Substitutions in a minibinder against a Rhizobium protein

The starting design was a 66-residue minibinder with three helices, modelled against a putative conserved protein from Rhizobium, or possibly one domain of it. All structures and binding effects described here are computed estimates, and only experiments could confirm them.

Target sequence: MDRKAFYDTLRGSVLFPNGFSTDQVKGIEALLDAAKSLAADEMAYVLATAYHETATTMEPIAEYGKGKGRKYGVPGRNGGQVPYGRGFVQTTWDPNYERTDRELGLGGRLIASYNLLLTDIAIAAQPRAYSPPILPRIPPEE

Starting binder sequence: MSPEEGERLAAELLRAYRRARSAGELLRRIRRVLERYRGRFSPPDKSRLLNMIIRLLEEFERRGRR

Backbone model:
């Protein structure tokens, strides 16, 4: 990815009408670093998913309301932590936190602290095979 | 936005990609296309649009390395 071209094309566009905050740049850079070995289609999916799931902030955020009123919004089986949505892809539910810990090779660090997906941006930015697609992948192309 | 508008937008972006001879020209052409559709994007449309633009930028970078 030519990162200068990315920022110059999108700054002030309908997608980033106020340009890029320092926090957005940190998030975008972490995602691009984590995706640098991916094919173009996969990199585009990672960034577009984060754009949608973080409500355009491009930061690893906690879901609004932190699970209040949701089935997953109660203390779970991993130290009483509540498995509400966290991070660029909004990881939710105890089994998905457990799977993420295993797939990323974290050795129990994530199940010990779900908030790792809020505080460690490099970990939060790692691509996930189990992340649900948010939009159909259908821009017309050749 | 309607499916028909989405197809038209994608065709215009592909045309911009094919015609641009520099990164600066590509940027200018993309921004011009986006202005024609200003105010017509729902949140899912915006994510789809971001996906398309990233793919075009990646493909343009590869084209320039040849």
């Amino acid at each position: 990815m030519d990162r200068k071209a990315f920022y110059d094309t999108l700054r002030g566009s309908v997608l980033f009408p106020n340009g890029f905050s320092t926090d957005q740049v940190k998030g975008i850079e972490a995602l691009l670093d984590a995706a640098k070995s991916l094919a173009a289609d996969e990199m585009a999916y990672v960034l577009a998913t984060a754009y949608h799931e973080t409500a355009t902030t491009m930061e690893p955020i906690a879901e609004y309301g932190k699970g209040k009123g949701r089935k997953y919004g109660v203390p779970g089986r991993n130290g009483g932590q509540v498995p509400y949505g966290r991070g660029f892809v909004q990881t939710t539910w105890d089994p998905n936190y457990e799977r993420t810990d295993r797939e990323l090779g974290l050795g129990g660090r994530l199940i010990a602290s779900y908030n790792l997906l809020l505080t460690d941006i490099a970990i939060a930015a790692q691509p996930r095979a189990y992340s649900p697609p948010i939009l159909p992948r259908i821009p017309p192309e050749e | 936005m309607s499916p028909e508008e989405g197809e038209r937008l994608a065709a215009e972006l592909l045309r911009a990609y094919r015609r641009a001879r520099s990164a600066g020209e590509l940027l200018r052409r993309i921004r011009r296309v986006l202005e024609r559709y200003r105010g017509r994007f729902s949140p899912p449309d915006k994510s789809r649009l971001l996906n398309m633009i990233i793919r075009l930028l990646e493909e343009f970078e590869r084209r320039g390395r040849r």

The binder's third helix supplied most of the interface. Its Lys46, Leu50, Ile53, Ile54 and Leu57 covered a largely nonpolar target surface formed by Phe6, Leu10, Leu15, Ala44, Leu47 and Tyr51, while its Glu58 and Glu61 hydrogen-bonded to the backbone of target Met1. From the second helix, binder Leu27, Ile30 and Arg31 gathered around target Thr9. Each step made several substitutions in the working design, meaning the best binder so far, and was compared with it.

Step 1 combined Ile53Thr, Glu58Ile and Glu61Gln, and computed binding went down sharply. Binder Ile53 had rested against target Leu10, which the smaller, more polar threonine only grazed. Ile58 kept the glutamate's neighbors but lost its hydrogen bond to target Met1, and Gln61 bonded to the backbone of target Asp2 instead of Met1. Thinner nonpolar packing may have contributed, but no single substitution could be blamed.

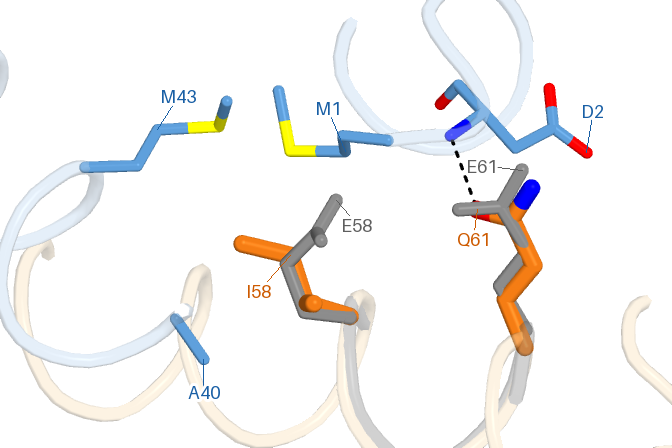
Glu58Ile and Glu61Gln near target Met1, Asp2, Ala40 and Met43, with old side chains gray, new ones orange and target residues blue. Each close-up shows one of several predicted models, with close polar atoms joined by dashes; only those that persist from model to model count as bonds in the text.

In step 2, Phe41Tyr, Glu58Val and Glu61Val also sent computed binding far down. Binder Phe41 had leaned on target Val14 from a loop, and valine could not reproduce either glutamate's side-chain hydrogen bond to target Met1. The variant could not be placed reliably, so its new contacts were unknown.

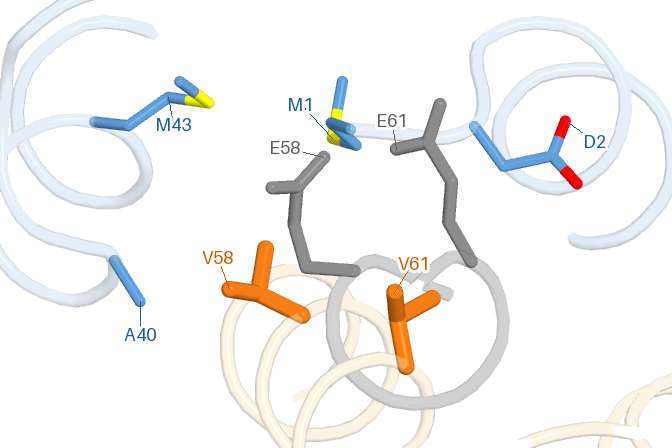
Glu58Val and Glu61Val beside target Met1, Asp2, Ala40 and Met43.

Ile30Tyr and Leu34Lys, in step 3, brought a large fall in computed binding. Binder Ile30 had sat against target Thr9, and Leu34 had brushed target Ser13. A bulky ring and a new charge may have fitted poorly there, although the variant's position was too uncertain to tell.

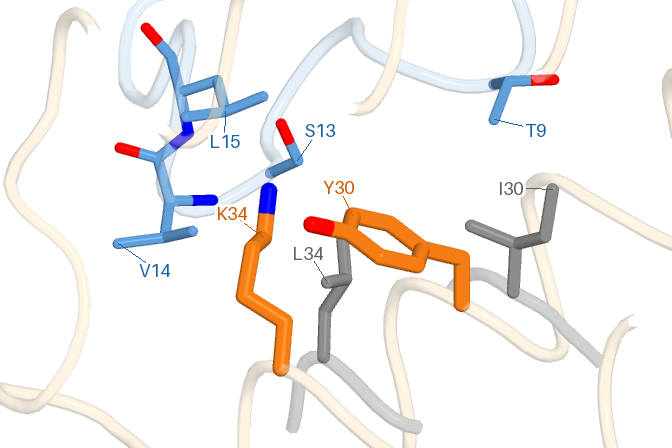
Ile30Tyr and Leu34Lys, overlaid on the earlier design's pose, with target Thr9, Ser13, Val14 and Leu15.

Step 4 tried Leu14Ile and Leu50Ile, and computed binding went down steeply. Binder Leu14 had no lasting contact with the target, whereas Leu50 lay against target Leu15 and Tyr51. Isoleucine branches closer to the backbone than leucine, so even these mild swaps could have disturbed the interface or the binder's own helices. No dependable binding arrangement emerged.

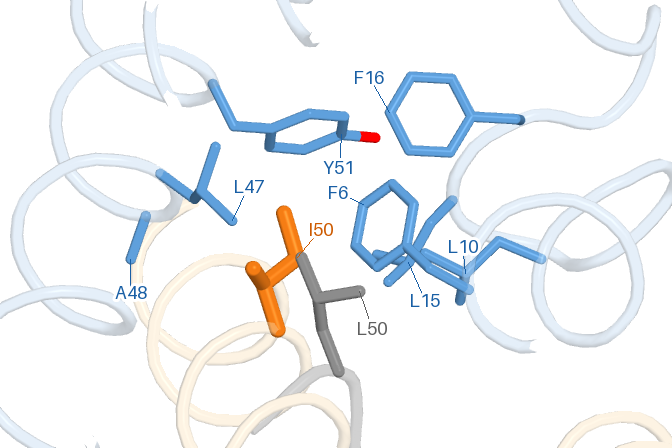
Leu50Ile among target Phe6, Leu10, Leu15, Phe16, Leu47, Ala48 and Tyr51.

With Arg31Leu, Pro44Arg and Lys46Gly in step 5, computed binding dropped a long way. Leu31 still touched target Thr9 but could not make the arginine's hydrogen bonds to the backbone of target Thr9 and Arg11. Gly46 lacked the carbon chain that lysine had laid against target Leu15 and Tyr51, and the new Arg44 only skimmed target His52. Contacts with target Asp8 and Ala44 also slipped, suggesting a generally looser fit.

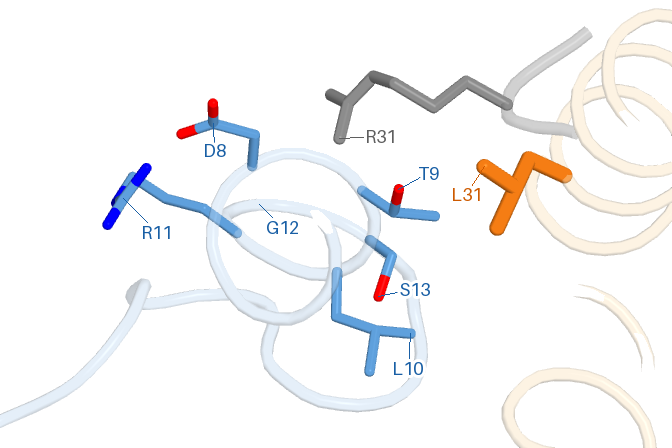
Arg31Leu beside the target stretch from Asp8 to Ser13.

Step 6 introduced Lys46Glu, Leu50Gln and Ile53Leu, and computed binding went down heavily. The original residues had covered target Leu10, Leu15 and Tyr51. Placing a carboxylate and an amide over this greasy surface was plausibly costly, since polar groups shed water on burial and need replacement partners. The modelled placement was too doubtful to check this.

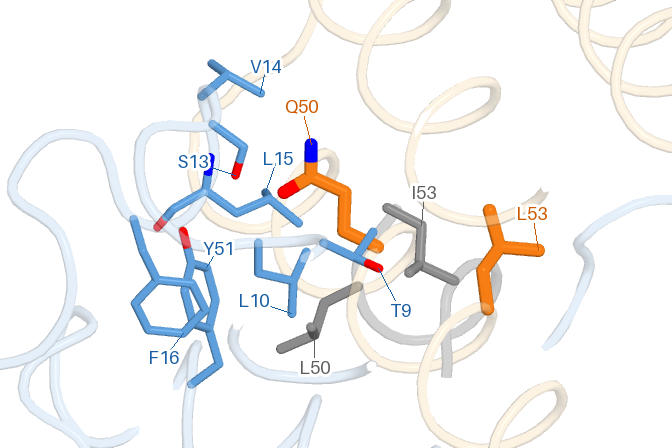
Leu50Gln and Ile53Leu, superimposed on the earlier design's pose, near target Leu10, Leu15, Phe16 and Tyr51.

Arg31Trp and Glu61Ala followed in step 7, with a large decline in computed binding. Both removed side chains that had hydrogen-bonded to the target backbone, at Thr9 and Arg11 in the first case and Met1 in the second. These bonds may have helped orient the binder, which no longer had a well-defined position.

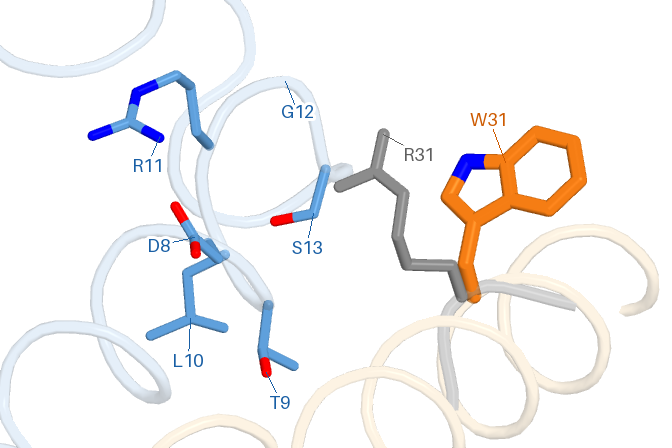
Arg31Trp, laid onto the earlier design's pose, alongside target Asp8 to Ser13.

Step 8 made Leu34Ile, Ile54Leu and Glu61Arg, and computed binding again went far down. Ile34 brushed target Val14 instead of Ser13. Leu54 kept target Phe6, Ala44 and Leu47, while its contact with Met1 passed to binder Leu57. Arg61 stayed beside target Met1 and Asp2 but made no hydrogen bond. These modest shifts did not clearly explain so large a loss, and the starting binder remained the working design.

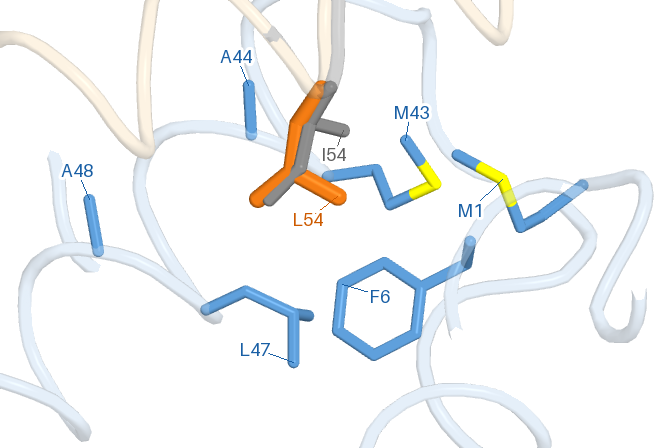
Ile54Leu amid target Met1, Phe6, Met43, Ala44, Leu47 and Ala48.

In step 9, Arg31Asn, Arg55Ile and Glu58Val made computed binding go up. Asn31 kept the backbone hydrogen bond to target Thr9 but lost the one to Arg11. Ile55 took over the arginine's contacts with target Asp41 and Ala44. Val58 touched target Met1 and Ala40, giving up the hydrogen bond and Met43, and binder Leu57 replaced Ile54 against Met1. Compact nonpolar side chains may have suited the target's small alanines better than long charged ones. Val58 had also been in step 2, showing how much a result can depend on accompanying changes. All three substitutions entered the working design.

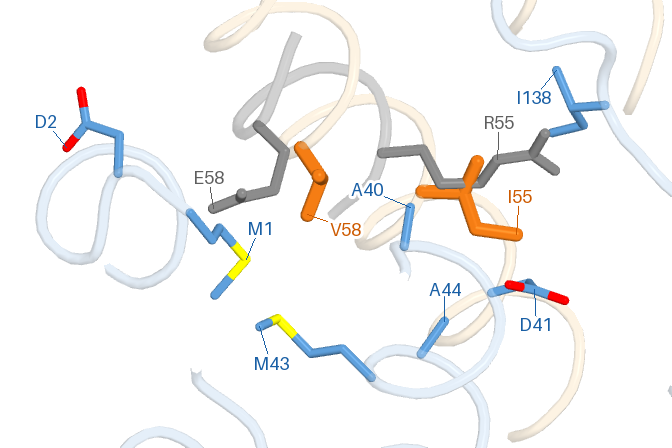
Arg55Ile and Glu58Val with target Met1, Ala40, Asp41, Met43, Ala44 and Ile138.

Step 10 paired Asn31Arg with Leu34Met, and computed binding went up. The restored arginine again reached the backbone of both target Thr9 and Arg11, and the flexible methionine settled against target Ser13, which leucine had only brushed. Longer reach may have helped at either position. Both were carried forward.

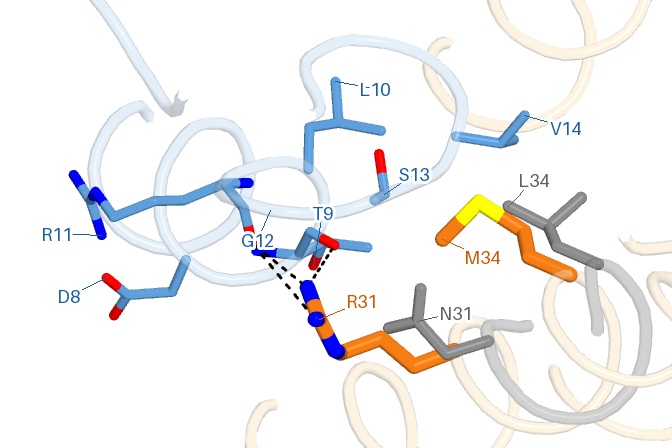
Asn31Arg and Leu34Met along the target segment from Asp8 to Val14.

Glu7Ser and Lys46Glu, in step 11, lowered computed binding greatly. Binder position 7 had no persistent target contact before or after. The binder adopted a different placement, in which Glu46 had left target Leu15 and Tyr51 and only grazed Met1. As in step 6, a shorter, acidic side chain seemed a poor replacement for lysine's carbon chain.

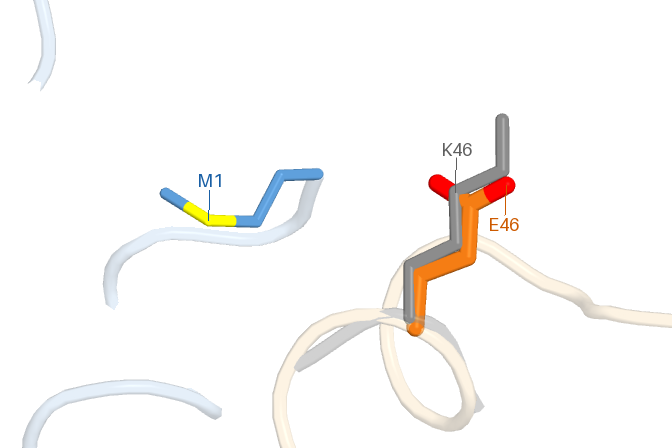
Lys46Glu near target Met1, with the old binder laid onto the new pose.

Step 12 brought Lys46Val, Leu50Trp and Leu57Glu, and computed binding went down substantially. The binder sat differently, with Trp50 in a broad nonpolar target patch that included Phe6, Leu10, Leu15 and Phe16, and Val46 displaced toward target Ala40 and Ala44. Glu57 lost leucine's hold on target Met1, Ala5 and Phe6 and merely skimmed His52. Extensive burial of one residue apparently did not compensate for rearranging the rest.

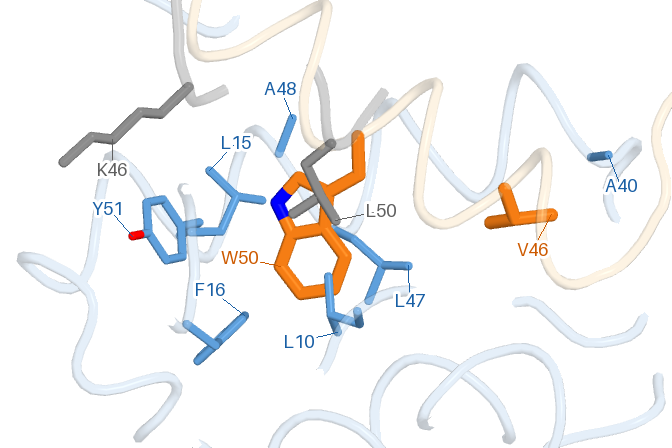
Leu50Trp and Lys46Val with target Leu10, Leu15, Phe16, Ala40, Leu47, Ala48 and Tyr51.

After Leu27Arg and Glu61Arg in step 13, computed binding was far lower. Binder Leu27 had lain against target Asp8 and Thr9, and Glu61 had by then bonded to the backbone of target Met1 and Asp2. In a changed orientation, Arg27 met target Tyr45, while Arg61 hydrogen-bonded to target Thr49 and the Ala48 backbone. The new contacts evidently failed to replace the old ones, and the step 10 binder remained the working design.

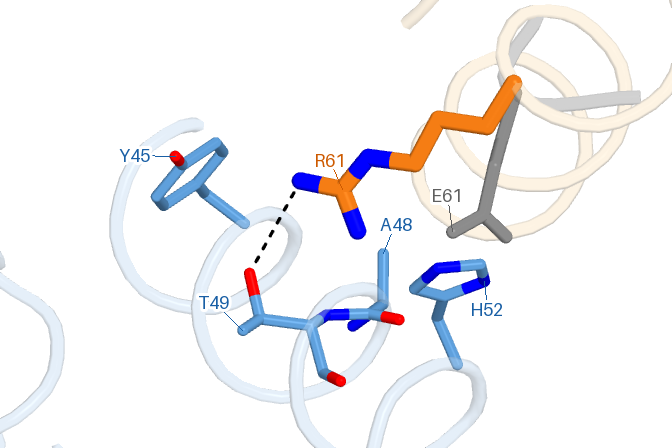
Glu61Arg near target Tyr45, Ala48, Thr49 and His52, with the old binder overlaid on the new pose.

Step 14 combined Leu27Ile, Ser47Pro and Ile54Val, and computed binding went up. Ile27 added target Ala5 to the contacts with Asp8 and Thr9. Near the start of the third helix, where proline is often tolerated, Pro47 traded serine's contact with target Leu135 for the rings of Tyr51 and His52. Val54 kept isoleucine's partners and added target Met43. Binder Leu50 also gained target Phe6, and Glu59 reached target Ala40, so the smaller valine may have let the helix sit closer, though its effect was not isolated. All three joined the working design.

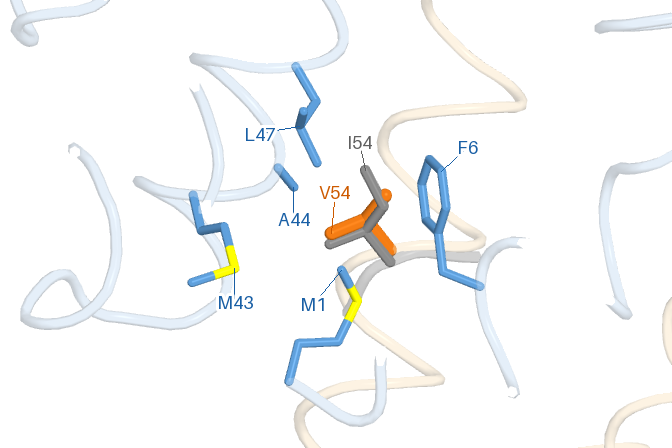
Ile54Val surrounded by target Met1, Phe6, Met43, Ala44 and Leu47.

Leu14His, Ile30His and Leu50Trp, in step 15, drove computed binding far down. Polar rings replaced binder Leu14, which lay away from the interface, and Ile30, which touched target Thr9. Tryptophan may have been too bulky for leucine's place against target Phe6, Leu15 and Tyr51, but the variant had no trustworthy placement to inspect.

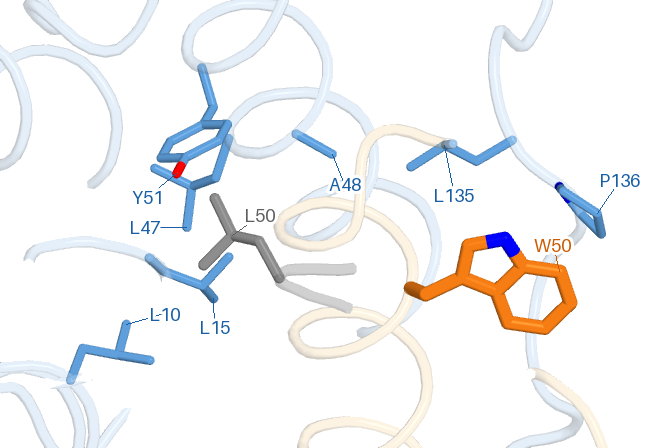
Leu50Trp, superimposed on the earlier design's pose, near target Leu10, Leu15, Leu47, Ala48, Tyr51 and Leu135.

Step 16 tried Ile27Asn, Leu50Ile and Glu59Asp, and computed binding went down. Asn27 gained a hydrogen bond to target Thr9 but lost Ala5 and Asp8, and the shorter Asp59 only grazed target Ala40 and Pro140. Ile50 extended its contacts to target Leu10, Phe16 and Ala48. The losses at the edges may have outweighed that gain, or isoleucine may have fitted less comfortably despite its wider contacts.

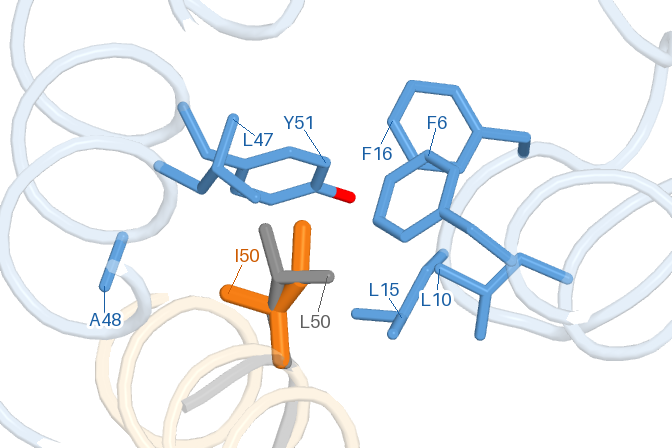
Leu50Ile against target Phe6, Leu10, Leu15, Phe16, Leu47, Ala48 and Tyr51.

The best design overall was the one from step 14, with computed binding far above the start and a confidently predicted interface. It carried Leu27Ile, Leu34Met, Ser47Pro, Ile54Val, Arg55Ile and Glu58Val, with Arg31 restored.

Final binder sequence: MSPEEGERLAAELLRAYRRARSAGELIRRIRRVMERYRGRFSPPDKPRLLNMIVILLVEFERRGRR

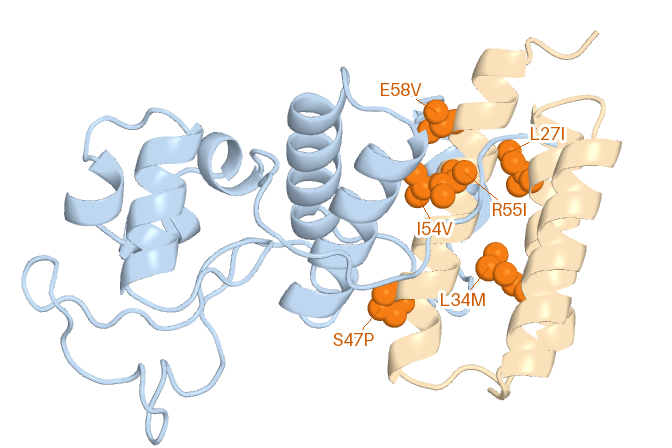
The whole final complex, with the target pale blue, the binder pale orange and side chains that differ from the start as orange spheres.

The predictions favored a binder that covered the target's Phe6, Leu10, Leu15, Leu47 and Tyr51 with moderately sized aliphatic side chains: Leu50, Ile53, Val54 and Leu57, flanked by Pro47 and the carbon chain of Lys46. Compact nonpolar residues at binder positions 55 and 58 suited the surface around target Ala40 and Ala44, while binder Ile27, Ile30 and Met34 lined the edge from target Ala5 to Ser13. Hydrogen bonds to the target backbone were favored at two sites, from binder Arg31 around Thr9 and from binder Glu61 at Met1 and Asp2.

The predictions disfavored variants with bulky rings at binder positions 30, 31 or 50, acids at 46 or 57, polar residues at 27, 50 or 53, or any tested replacement of Glu61. Because substitutions always came in groups, these preferences were inferences from combinations, but together they pointed to a snug nonpolar center held between backbone hydrogen bonds.